# Reading an antibody interface, one edit at a time

The target is an antibiotic biosynthesis monooxygenase from Pseudonocardia, and its sequence is: MNEIGAVLRIARFEVPDAAVDEFLDGLRVTHDMLGGLPGCGQNLLLEGQPGDGSTPLLTVVEWADDAAFAAARREAQRAQEAAGFSPIRTIARLGVAADAGVYRVRPWR

The binder is an antibody Fv, each chain numbered sequentially from its own first residue, and it starts as: VH: EVQLVESGGNLVQPGGSLRLSCEVSGFPVSSLSMSWVRQAPGQGLEWLSIIRPRGETYYAESVKDRFTISRPDSKNTLYLQMNSLRAEDTGTYFCARSDWWLLNAMDVWGQGTTVTVSS VL: DIQMTQSPSSLSASVGDRVTITCQASQDIGTYLNWYQQKPGKAPKLLIYGADLLQTGVSSKFSGSGSGTHFTLTISSLQPEDIATYYCQQNYTNTPSFGGGTKVEIK

A model of the two together, with the target as the first chain:
């Protein structure tokens, strides 16, 4: 396990309750593909408590290093273009709020 | 079609106030992070402020406590309230969208609105 | 605050030349580095994100490289439509910042 040097992409979504099933179907397709790429470690979907008509979701994907992450981003872009899928158009259509960051492991001690 | 259109730029005196608007079409203004960026005449780009989807706001030190970013739910519009304006605030003000899919890079920009602060 | 230093501040090159622009960060920013193109009187346009990832619809003559504190943007064959000012930007922190820009002209 290469905890130092690992790159984690964490995305947060607020998904209207009526759109959760459709949004999850799209995430599953994308994250199944990501899980098959070189250097992919953890590949988690987390669900928070629903409230005010929406459900918070979090995705956590671990990559072995910067090179694996960059290669995965290029492959994801290629795959979405081939399928005619637009993540931005999808969140706009479904009313999803989306944010993401890239993190590195910070040792406790 | 995604579009950002700024308005409200004007000539104002030092110490004055001005509110800029950025009309957002093609996506809900709260779906992605939105920023204001300015450019003084003949100068480079200066990031000013961001509001994230959850409502968190951040400001450049140069405008902190004078400028306020907001996006009231009713109009799909981003605002920048500018108070205590100074000559160095003169410039073109752009709004920009940050795309979570593109690692928060600013992928869509408006054409800008011009603010002039002079006596 | 993270300071971004671009060099050169301006350059002139011939049509077809390979052009390299550099950007230095005042601290390690990983690959949180973006490149924008701005033509006179226009809004900036995203070229490269994440240091080396090409935005959809941008010509492959643009390429980026680097990590940590030193980054480059390369134009493989300069053409008249590439006359612009180029900016790097760090978005490592919640308060992103731009480099001072590199104005590119053709001789």
């Amino acid at each position: 396990m290469n905890e130092i040097g690992a790159v984690l992409r964490i995305a947060r979504f607020e998904v209207p309750d009526a759109a959760v099933d459709e949004f999850l179907d799209g995430l599953r397709v994308t994250h199944d593909m990501l899980g098959g790429l070189p250097g992919c470690g953890q590949n988690l979907l987390l669900e928070g408590q629903p409230g005010d008509g929406s459900t918070p979701l979090l995705t956590v994907v671990e990559w072995a290093d910067d090179a694996a992450f960059a290669a995965a981003r290029r492959e994801a872009q290629r795959a979405q273009e081939a399928a005619g899928f637009s993540p931005i158009r999808t969140i706009a259509r479904l009313g999803v709020a989306a944010d993401a960051g890239v993190y590195r492991v910070r040792p406790w001690r | 079609e995604v579009q950002l259109v700024e308005s409200g730029g004007n000539l104002v005196q030092p110490g004055g106030s001005l509110r800029l608007s950025c009309e957002v079409s093609g996506f809900p203004v709260s779906s992605l992070s939105m920023s204001w960026v300015r450019q003084a005449p003949g100068q480079g780009l200066e990031w000013l402020s961001i509001i994230r989807p959850r409502g968190e706001t951040y400001y450049a030190e140069s405008v902190k406590d004078r400028f306020t970013i907001s996006r009231p739910d009713s109009k799909n519009t981003l605002y920048l309230q500018m108070n205590s304006l100074r000559a160095e605030d003169t410039g073109t003000y752009f709004c920009a969208r940050s795309d979570w899919w593109l690692l928060n890079a600013m992928d869509v920009w408006g054409q800008g609105t011009t603010v002039t602060v002079s006596s | 605050d993270i300071q971004m230093t671009q060099s050169p501040s301006s350059l002139s090159a011939s049509v077809g030349d390979r052009v390299t622009i550099t950007c230095q960060a005042s601290q390690d920013i990983g690959t949180y580095l973006n490149w924008y193109q701005q033509k006179p009187g226009k809004a900036p346009k995203l070229l490269i994100y994440g240091a080396d990832l090409l935005q959809t619809g941008v010509s492959s003559k643009f390429s980026g490289s680097g990590s940590g504190t030193h980054f480059t943007l390369t134009i493989s064959s300069l053409q008249p439509e590439d006359i612009a000012t180029y900016y790097c930007q760090q978005n490592y922190t919640n308060t992103p910042s731009f480099g001072g820009g590199t104005k590119v002209e053709i001789k």

All structures and binding outcomes below are computed predictions; none has been measured.

## Heavy-chain CDR-H3 and the light-chain loops beside it

Start with two edits made together: heavy-chain tryptophan 100 to arginine, in CDR-H3, and light-chain aspartate 52 to glutamate, in CDR-L2. Trp100 lies against target Phe13, Pro87, Ile88, Ile91, Ala98, Asp99 and Ala100, and its backbone hydrogen-bonds to target Arg9. Asp52 forms a salt bridge with target Arg74. Say we engineer both into the binder: gain, loss, or no real change in binding?

Result: A large predicted loss, so the starting design remains the template. The model finds no reliable placement for either new residue. One plausible reason is that arginine brings charge to a mostly nonpolar patch, but the two edits are not separated.

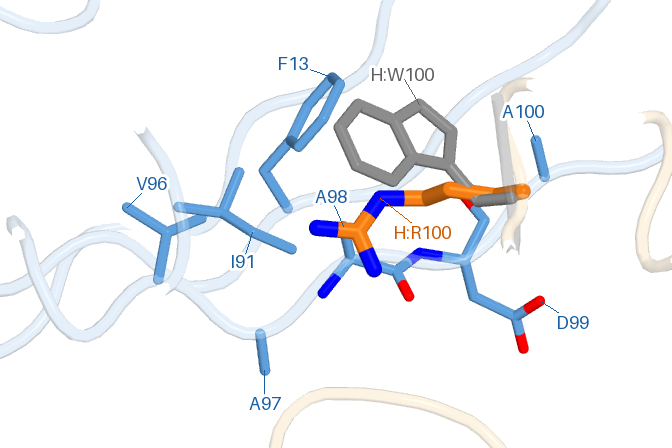
Heavy-chain tryptophan 100 to arginine, laid onto the earlier pose, with the old side chain gray, the new one orange and target residues including Phe13, Ile91 and Asp99 blue. Dashes in these pictures mark polar contacts in a single prediction; some don't hold up in repeat predictions, and the text doesn't count them.

The next variant pairs heavy-chain aspartate 99 to asparagine, in CDR-H3, with light-chain glycine 30 to serine, in CDR-L1. Asp99 rests against target Ile88, while Gly30 makes only marginal contact with target Arg104. Predict the effect of the pair on complex formation with the target.

Result: Complex formation is predicted to be favoured, a clear improvement, and both edits enter the template. Asn99 keeps the Ile88 contact, and Ser30 now hydrogen-bonds to target Arg104. Losing a negative charge beside a nonpolar isoleucine may help, as may the new polar contact; the variant cannot say which matters more.

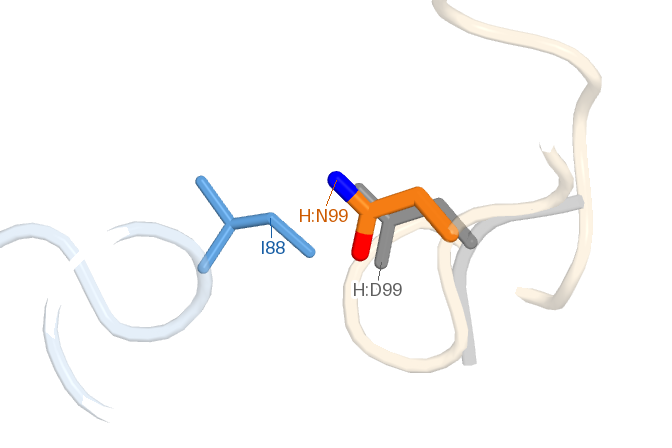
Heavy-chain aspartate 99 to asparagine beside target Ile88.

## Heavy-chain CDR-H1 and light-chain CDR-L3

Now take a single edit in CDR-H1, heavy-chain serine 31 to leucine. The serine side chain hydrogen-bonds to the backbone of target Val96, and its own backbone pairs with that of target Ala98. Could you say whether this is a favourable change for binding the target?

Result: Yes, favourable by prediction, and plainly so; Leu31 joins the template. The side-chain hydrogen bond goes, the backbone one stays, and leucine gains contact with target Gly95, Val96 and Ala97. Its nonpolar side chain probably suits these small, nonpolar neighbours. Nearby, heavy-chain Phe27 now reaches target Ile88 and Ala92.

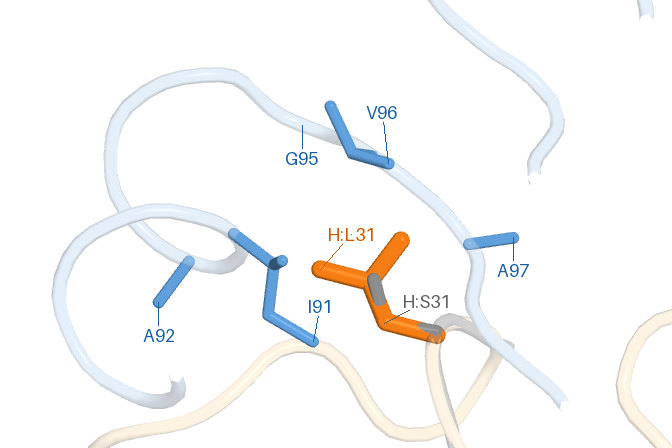
Heavy-chain serine 31 to leucine, near target Gly95, Val96 and Ala97.

Consider an edit away from the contact surface: light-chain asparagine 91 to serine, in CDR-L3. Asn91 has no lasting contact with the target. Tell me if replacing it compromises binding.

Result: Yes, predicted binding is badly compromised, and the template is unchanged. Ser91 does not touch the target either. What changes is elsewhere: heavy-chain Phe27, Arg97 and Trp100 all lose contact with target Ile88. The contacts show that shift but not how residue 91 causes it.

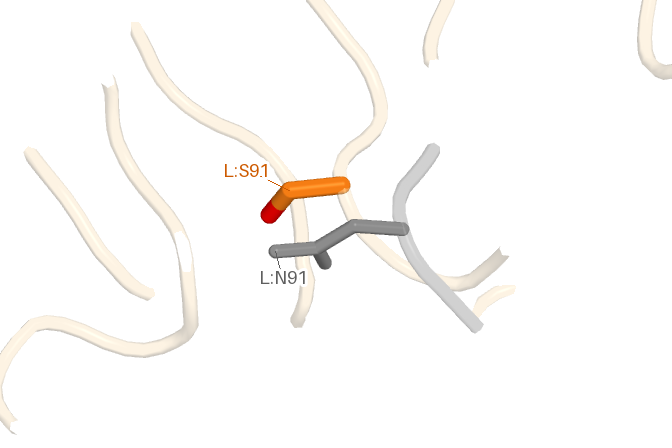
Light-chain asparagine 91 to serine, with no target residue close enough to be drawn.

## The nonpolar centre and its edges

Two heavy-chain edits come together here: leucine 31 to alanine in CDR-H1 and tryptophan 100 to proline in CDR-H3. Leu31 covers target Gly95, Val96 and Ala97, and Trp100 holds the broad nonpolar contact described earlier. For binding to the target, is this variant an upgrade or a downgrade?

Result: Neither; it is predicted to be a sideways move, and the template is kept. Ala31 retains only the backbone bond to target Ala98. Pro100 retains its backbone bond to target Arg9 and contact with Ala98. Meanwhile, heavy-chain Trp101 gains target Phe13, Ile88 and Ile91, so a neighbouring aromatic may make up for part of the lost nonpolar contact.

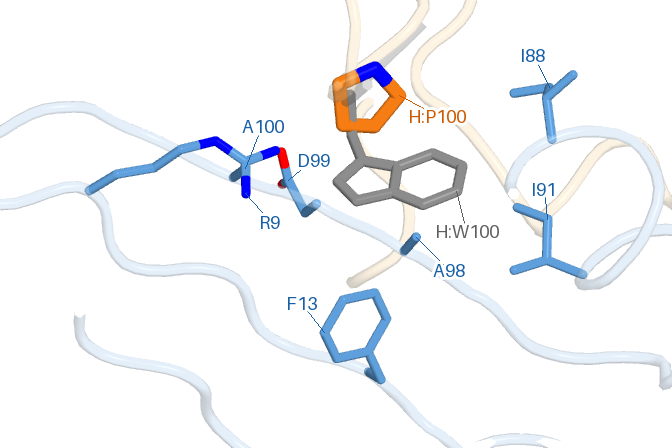
Heavy-chain tryptophan 100 to proline, among target Arg9, Phe13, Ile88, Ile91 and Ala98.

Next comes heavy-chain asparagine 99 to arginine, alone. In the current template, Asn99 only grazes target Ile88. Is complex formation with the target favoured or disfavoured by this edit?

Result: Strongly disfavoured, according to the prediction, so Asn99 stays. The model cannot place Arg99 with any confidence. A long, charged side chain is probably a poor neighbour for isoleucine, where the smaller, neutral asparagine is tolerated.

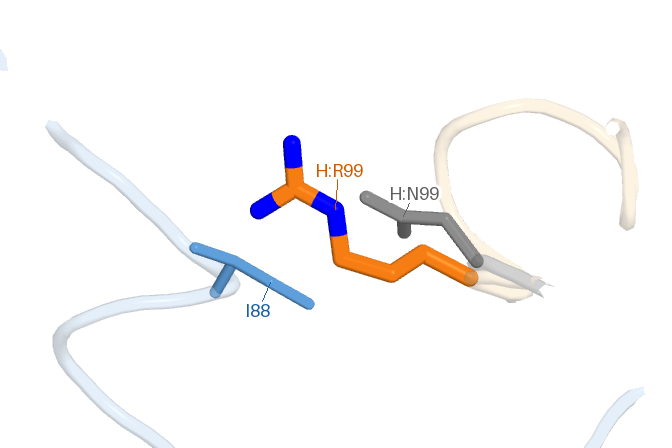
Heavy-chain asparagine 99 to arginine, laid onto the earlier pose near target Ile88.

Cross to CDR-L1 for light-chain tyrosine 32 to lysine. Tyr32 lies against target Phe69 and Val102. Say we engineer this single edit into the binder: gain, loss, or no real change in binding?

Result: A large predicted loss, and Tyr32 remains in the template. No dependable position emerges for Lys32. The light chain already faces target Arg73, Arg74 and Arg104, so an added positive charge may be unwelcome on this side.

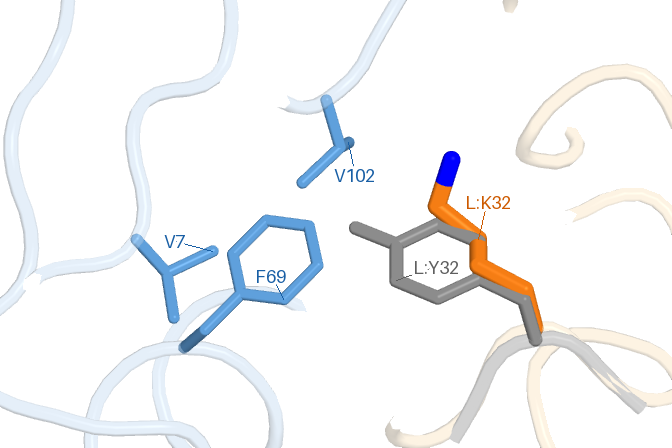
Light-chain tyrosine 32 to lysine, laid onto the earlier pose near target Val7, Phe69 and Val102.

Back on the heavy chain, arginine 52 to glycine, in CDR-H2, is combined with tryptophan 100 to glutamate. Arg52 forms a salt bridge with target Asp99; Trp100 spans the nonpolar patch around target Phe13, Ile88 and Ile91. Predict the outcome of this pair on complex formation with the target.

Result: Complex formation is predicted to be strongly disfavoured, and neither edit is kept. Both new residues lack a trustworthy placement. Glycine cannot replace arginine's charge, and glutamate puts a negative charge where an aromatic side chain had been. Either could contribute, and the variant does not divide the blame.

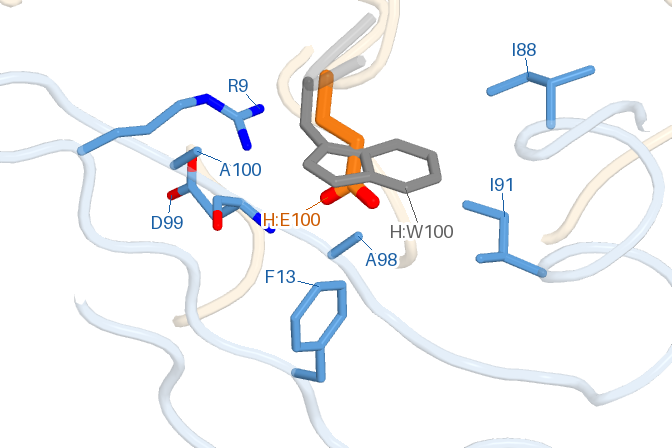
Heavy-chain tryptophan 100 to glutamate, laid onto the earlier pose near target Phe13, Ile88, Ile91 and Asp99.

## Heavy-chain CDR-H1 and the light-chain surface

Heavy-chain leucine 31 to alanine returns, this time with light-chain serine 30 to glycine. Leu31 touches target Gly95, Val96 and Ala97; Ser30 hydrogen-bonds to target Asp66 and Arg104. Could you say whether the combination is a favourable change for binding the target?

Result: No, unfavourable, and by a wide predicted margin; the template stands. Ala31 keeps its backbone bond to target Ala98 but none of leucine's side-chain contacts, and Gly30 is left with a marginal touch on Arg104. Glycine has no side chain to hydrogen-bond, which may be part of the cost, but the shares remain unknown.

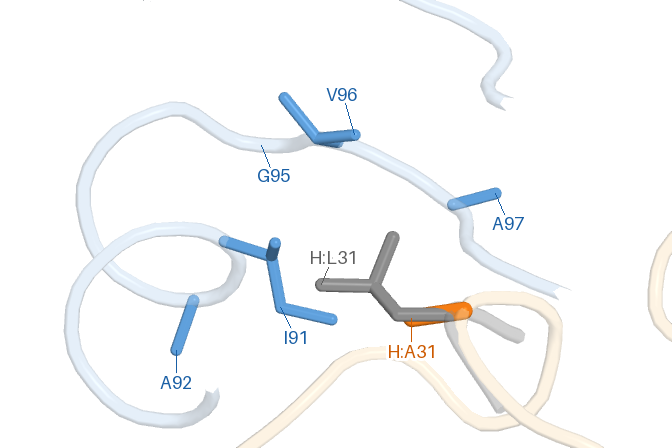
Heavy-chain leucine 31 to alanine, near target Gly95, Val96 and Ala97.

In CDR-L2, take light-chain leucine 53 to tyrosine on its own. Leu53 lies along target Arg73 and Arg74. Tell me if this edit compromises binding.

Result: Yes, the prediction is that binding is heavily compromised, and Leu53 is retained. Yet Tyr53 keeps both arginine contacts and adds a side-chain hydrogen bond to the backbone of target Ala70. Heavy-chain Phe27 loses target Ile88, but these contacts do not account for so large a drop.

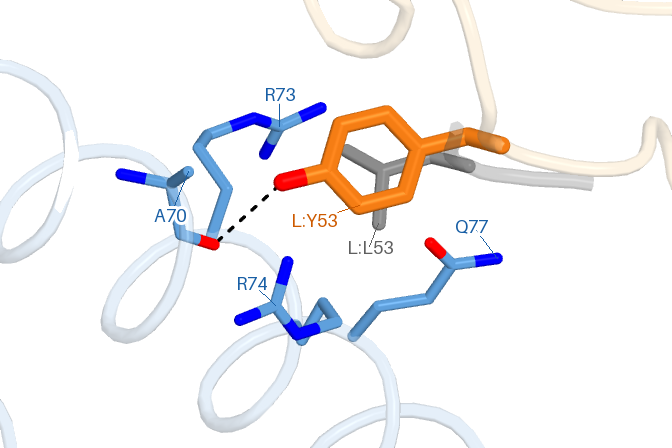
Light-chain leucine 53 to tyrosine, near target Ala70, Arg73 and Arg74.

The same position changes again, to a different residue: light-chain leucine 53 to arginine, joined by heavy-chain leucine 32 to histidine in CDR-H1. Leu32 contacts target Ile88, Ile91 and Ala98, and Leu53 still lies along target Arg73 and Arg74. For binding to the target, is this variant an upgrade or a downgrade?

Result: A steep downgrade, as predicted, with the template untouched. Neither new side chain settles into a pose the model trusts. Arg53 would bring positive charge towards two target arginines, a likely source of repulsion, though His32 could also be responsible.

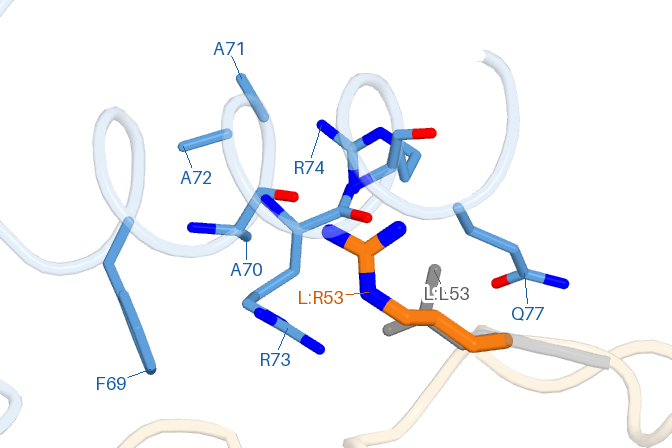
Light-chain leucine 53 to arginine, laid onto the earlier pose near target Arg73 and Arg74.

Two light-chain edits follow: tyrosine 32 to glutamate in CDR-L1 and proline 96 to leucine in CDR-L3. Tyr32 touches target Phe69 and Val102, whereas Pro96 has no lasting target contact. Is complex formation with the target favoured or disfavoured by the pair?

Result: Favoured, by a clear predicted margin, and both edits join the template. Glu32 keeps Val102 but gives up Phe69; Leu96 still makes no steady target contact. Around them, light-chain Thr31 gains target Asp66 and Arg73, and the backbone of light-chain Gly50 hydrogen-bonds to Arg73. A negative charge may suit this arginine-bearing side better than lysine's positive one, but no direct salt bridge from Glu32 appears, and Leu96 may share the credit.

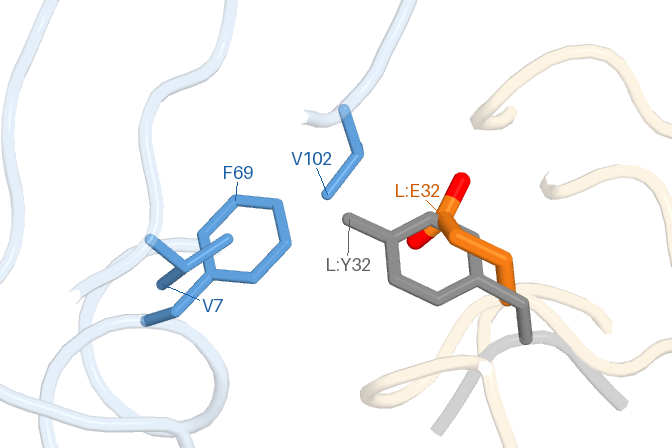
Light-chain tyrosine 32 to glutamate, near target Val7, Phe69 and Val102.

## Heavy-chain CDR-H1 and CDR-H3 together

This variant changes heavy-chain phenylalanine 27 to methionine and heavy-chain asparagine 104 to phenylalanine. Phe27 sits against target Ile88, Ile91 and Ala92. The Asn104 side chain hydrogen-bonds to the backbone of target Ala100. Say we engineer both into the binder: gain, loss, or no real change in binding?

Result: Loss, and a large one by prediction; the template does not move. Met27 holds only Ala92, while Phe104 touches target Asp99 and Ala100 without the old hydrogen bond. Swapping a polar side chain for a nonpolar one plausibly costs something at 104, but the pair leaves each edit's share open.

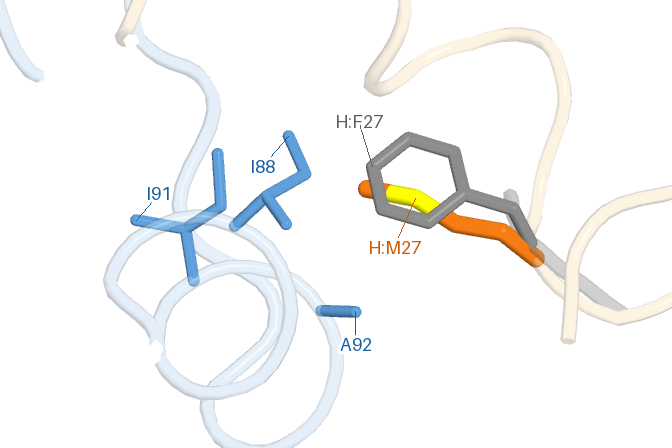
Heavy-chain phenylalanine 27 to methionine, near target Ile88, Ile91 and Ala92.

Heavy-chain leucine 31 to proline now stands alone. Leu31 covers target Gly95, Val96 and Ala97 and shares a backbone hydrogen bond with Ala98. Predict the outcome of this edit on complex formation with the target.

Result: Complex formation is predicted to be disfavoured, plainly though not drastically, and Leu31 stays. Pro31 preserves the backbone bond but, of leucine's side-chain contacts, only the one with Ala97. The smaller nonpolar surface is a reasonable explanation.

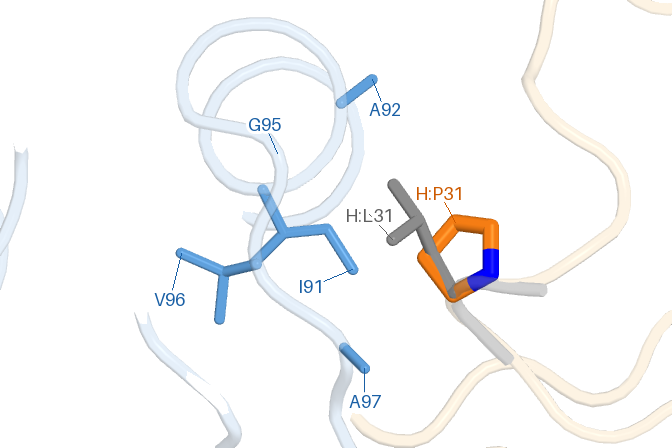
Heavy-chain leucine 31 to proline, near target Gly95, Val96 and Ala97.

Now pair heavy-chain tryptophan 100 to aspartate with light-chain aspartate 28 to methionine, in CDR-L1. Trp100 spans target Phe13, Pro87, Ile88, Ile91, Ala98 and Asp99. Asp28 forms a salt bridge with target Arg104, although target Asp66, of like charge, is also close. Could you say whether this is a favourable change for binding the target?

Result: No, it is predicted to be highly unfavourable, and the template persists. Asp100 gains a salt bridge with target Arg9 and a side-chain hydrogen bond to the backbone of Ala100, but loses Phe13, Pro87, Ile88 and Ile91. Met28 has no steady target contact. An acid beside target Asp99 may be repelled, while losing the Arg104 salt bridge could also matter.

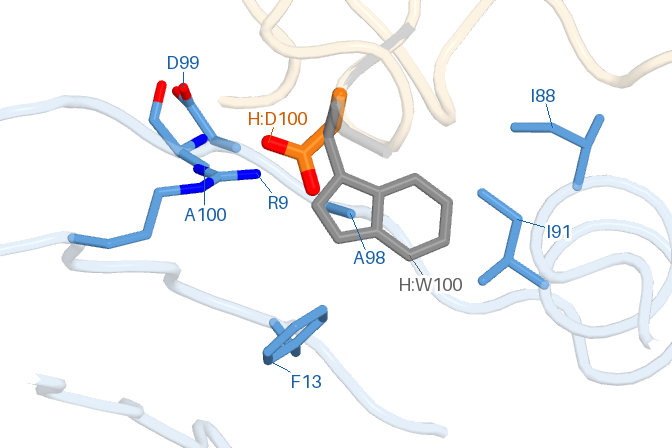
Heavy-chain tryptophan 100 to aspartate, near target Arg9, Phe13, Ile88, Ile91 and Asp99.

## Light-chain CDR-L2 and the heavy-chain rim

Heavy-chain arginine 97 to glutamine, in CDR-H3, is joined by light-chain aspartate 52 to proline. Arg97 rests on target Ile88, and Asp52 now forms salt bridges with target Arg73 and Arg74. Tell me if the pair compromises binding.

Result: No, predicted binding is intact, with no real change, so the template carries on as before. Gln97 has no steady target contact, and Pro52 swaps the salt bridges for contact with target Ala70. Heavy-chain Pro28 also gains target Ala92. In this combination, at least, the lost charge pairing appears to be absorbed.

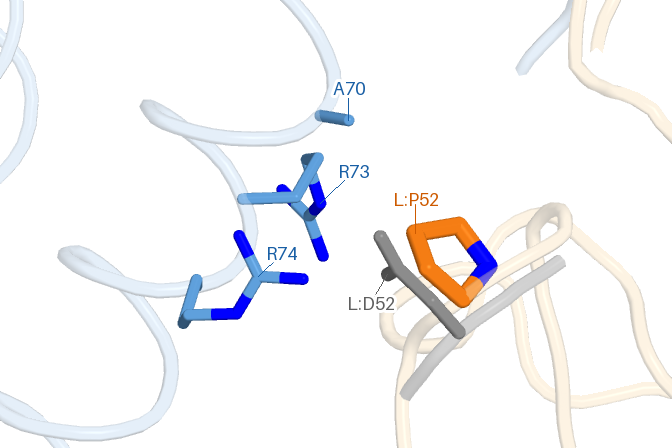
Light-chain aspartate 52 to proline, near target Ala70, Arg73 and Arg74.

Both positions change again, with heavy-chain arginine 97 to lysine and light-chain aspartate 52 to asparagine. The old contacts are the same: Arg97 on target Ile88, Asp52 with target Arg73 and Arg74. For binding to the target, is this variant an upgrade or a downgrade?

Result: A marked downgrade in the prediction, and neither edit is adopted. Lys97 barely reaches Ile88, and Asn52 only brushes Ala70 and Arg74. Asparagine lacks the charge for a salt bridge, but so does proline, so that loss alone does not explain the result.

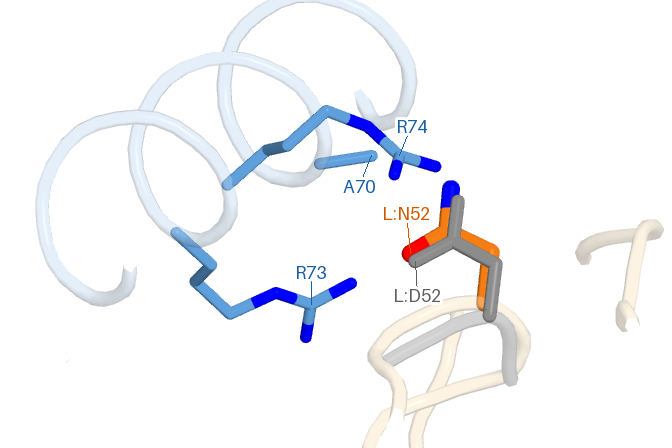
Light-chain aspartate 52 to asparagine, near target Ala70, Arg73 and Arg74.

Finally for this rim, heavy-chain proline 53 to arginine, in CDR-H2, is combined with heavy-chain arginine 97 to methionine. Pro53 touches target Asp99; Arg97 touches target Ile88. Is complex formation with the target favoured or disfavoured by the two edits?

Result: Strongly disfavoured, the model predicts, leaving the template in place. Arg53 reaches target Arg12, Ala97, Ala98 and Asp99, yet more contact does not bring a better outcome. Its positive charge lies close to that of Arg12, a plausible penalty. Met97 makes no steady contact, and its part is unresolved.

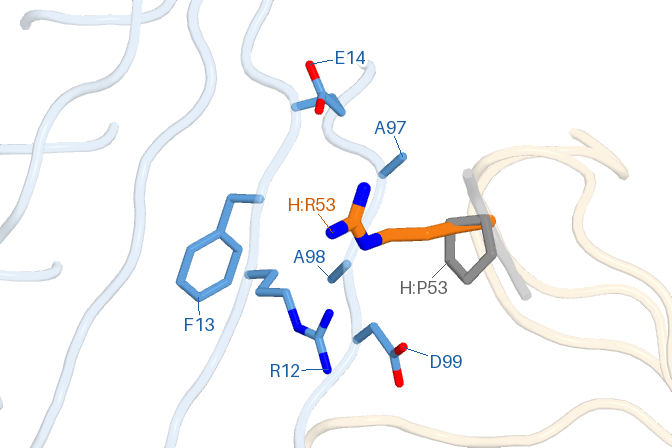
Heavy-chain proline 53 to arginine, near target Arg12, Ala97, Ala98 and Asp99.

## The finished interface

The overall best is the template formed when light-chain Glu32 and Leu96 were added to heavy-chain Leu31 and Asn99 and light-chain Ser30. It is predicted to bind far better than the starting design, with a confident modelled interface. Its sequence is: VH: EVQLVESGGNLVQPGGSLRLSCEVSGFPVSLLSMSWVRQAPGQGLEWLSIIRPRGETYYAESVKDRFTISRPDSKNTLYLQMNSLRAEDTGTYFCARSNWWLLNAMDVWGQGTTVTVSS VL: DIQMTQSPSSLSASVGDRVTITCQASQDISTELNWYQQKPGKAPKLLIYGADLLQTGVSSKFSGSGSGTHFTLTISSLQPEDIATYYCQQNYTNTLSFGGGTKVEIK

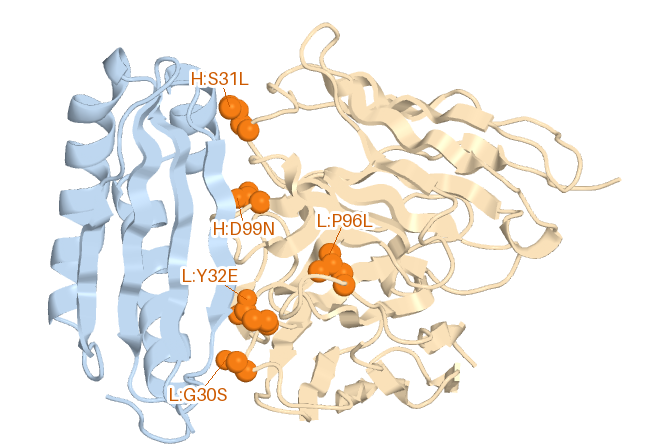
The whole final complex, with the target pale blue, the binder pale orange, and side chains that differ from the start shown as orange spheres.

## What this target wants from a binder

The predictions favor a nonpolar heavy-chain centre. At position 31, leucine does better than serine or proline when tested alone; alanine appears only in pairs, once level and once far worse. Phe27 and Leu32 offer nonpolar contact to target Ile91 and its neighbours, although their replacements were never tested alone. At 100, tryptophan gives broad contact. Every charged substitute there belongs to a losing pair, while proline belongs to a level one, so avoiding charge looks safer than insisting on tryptophan.

Around that centre, the predictions favor small and neutral at heavy-chain 99, where arginine alone fares badly. They also favor keeping Arg52 opposite target Asp99, Pro53 away from extra positive charge near target Arg12, and Asn104 as a polar partner for the Ala100 backbone, all with the doubt that paired edits bring.

On the light chain, serine at 30 is a reasonable polar choice near target Asp66 and Arg104. At 32, lysine alone is harmful, while glutamate succeeds alongside Leu96. Leucine is the best residue tried at 53. Asp52 pairs well with target Arg73 and Arg74, yet proline's level result means it may not be essential. Asn91 deserves caution: it touches nothing on the target, but changing it alone is predicted to be costly.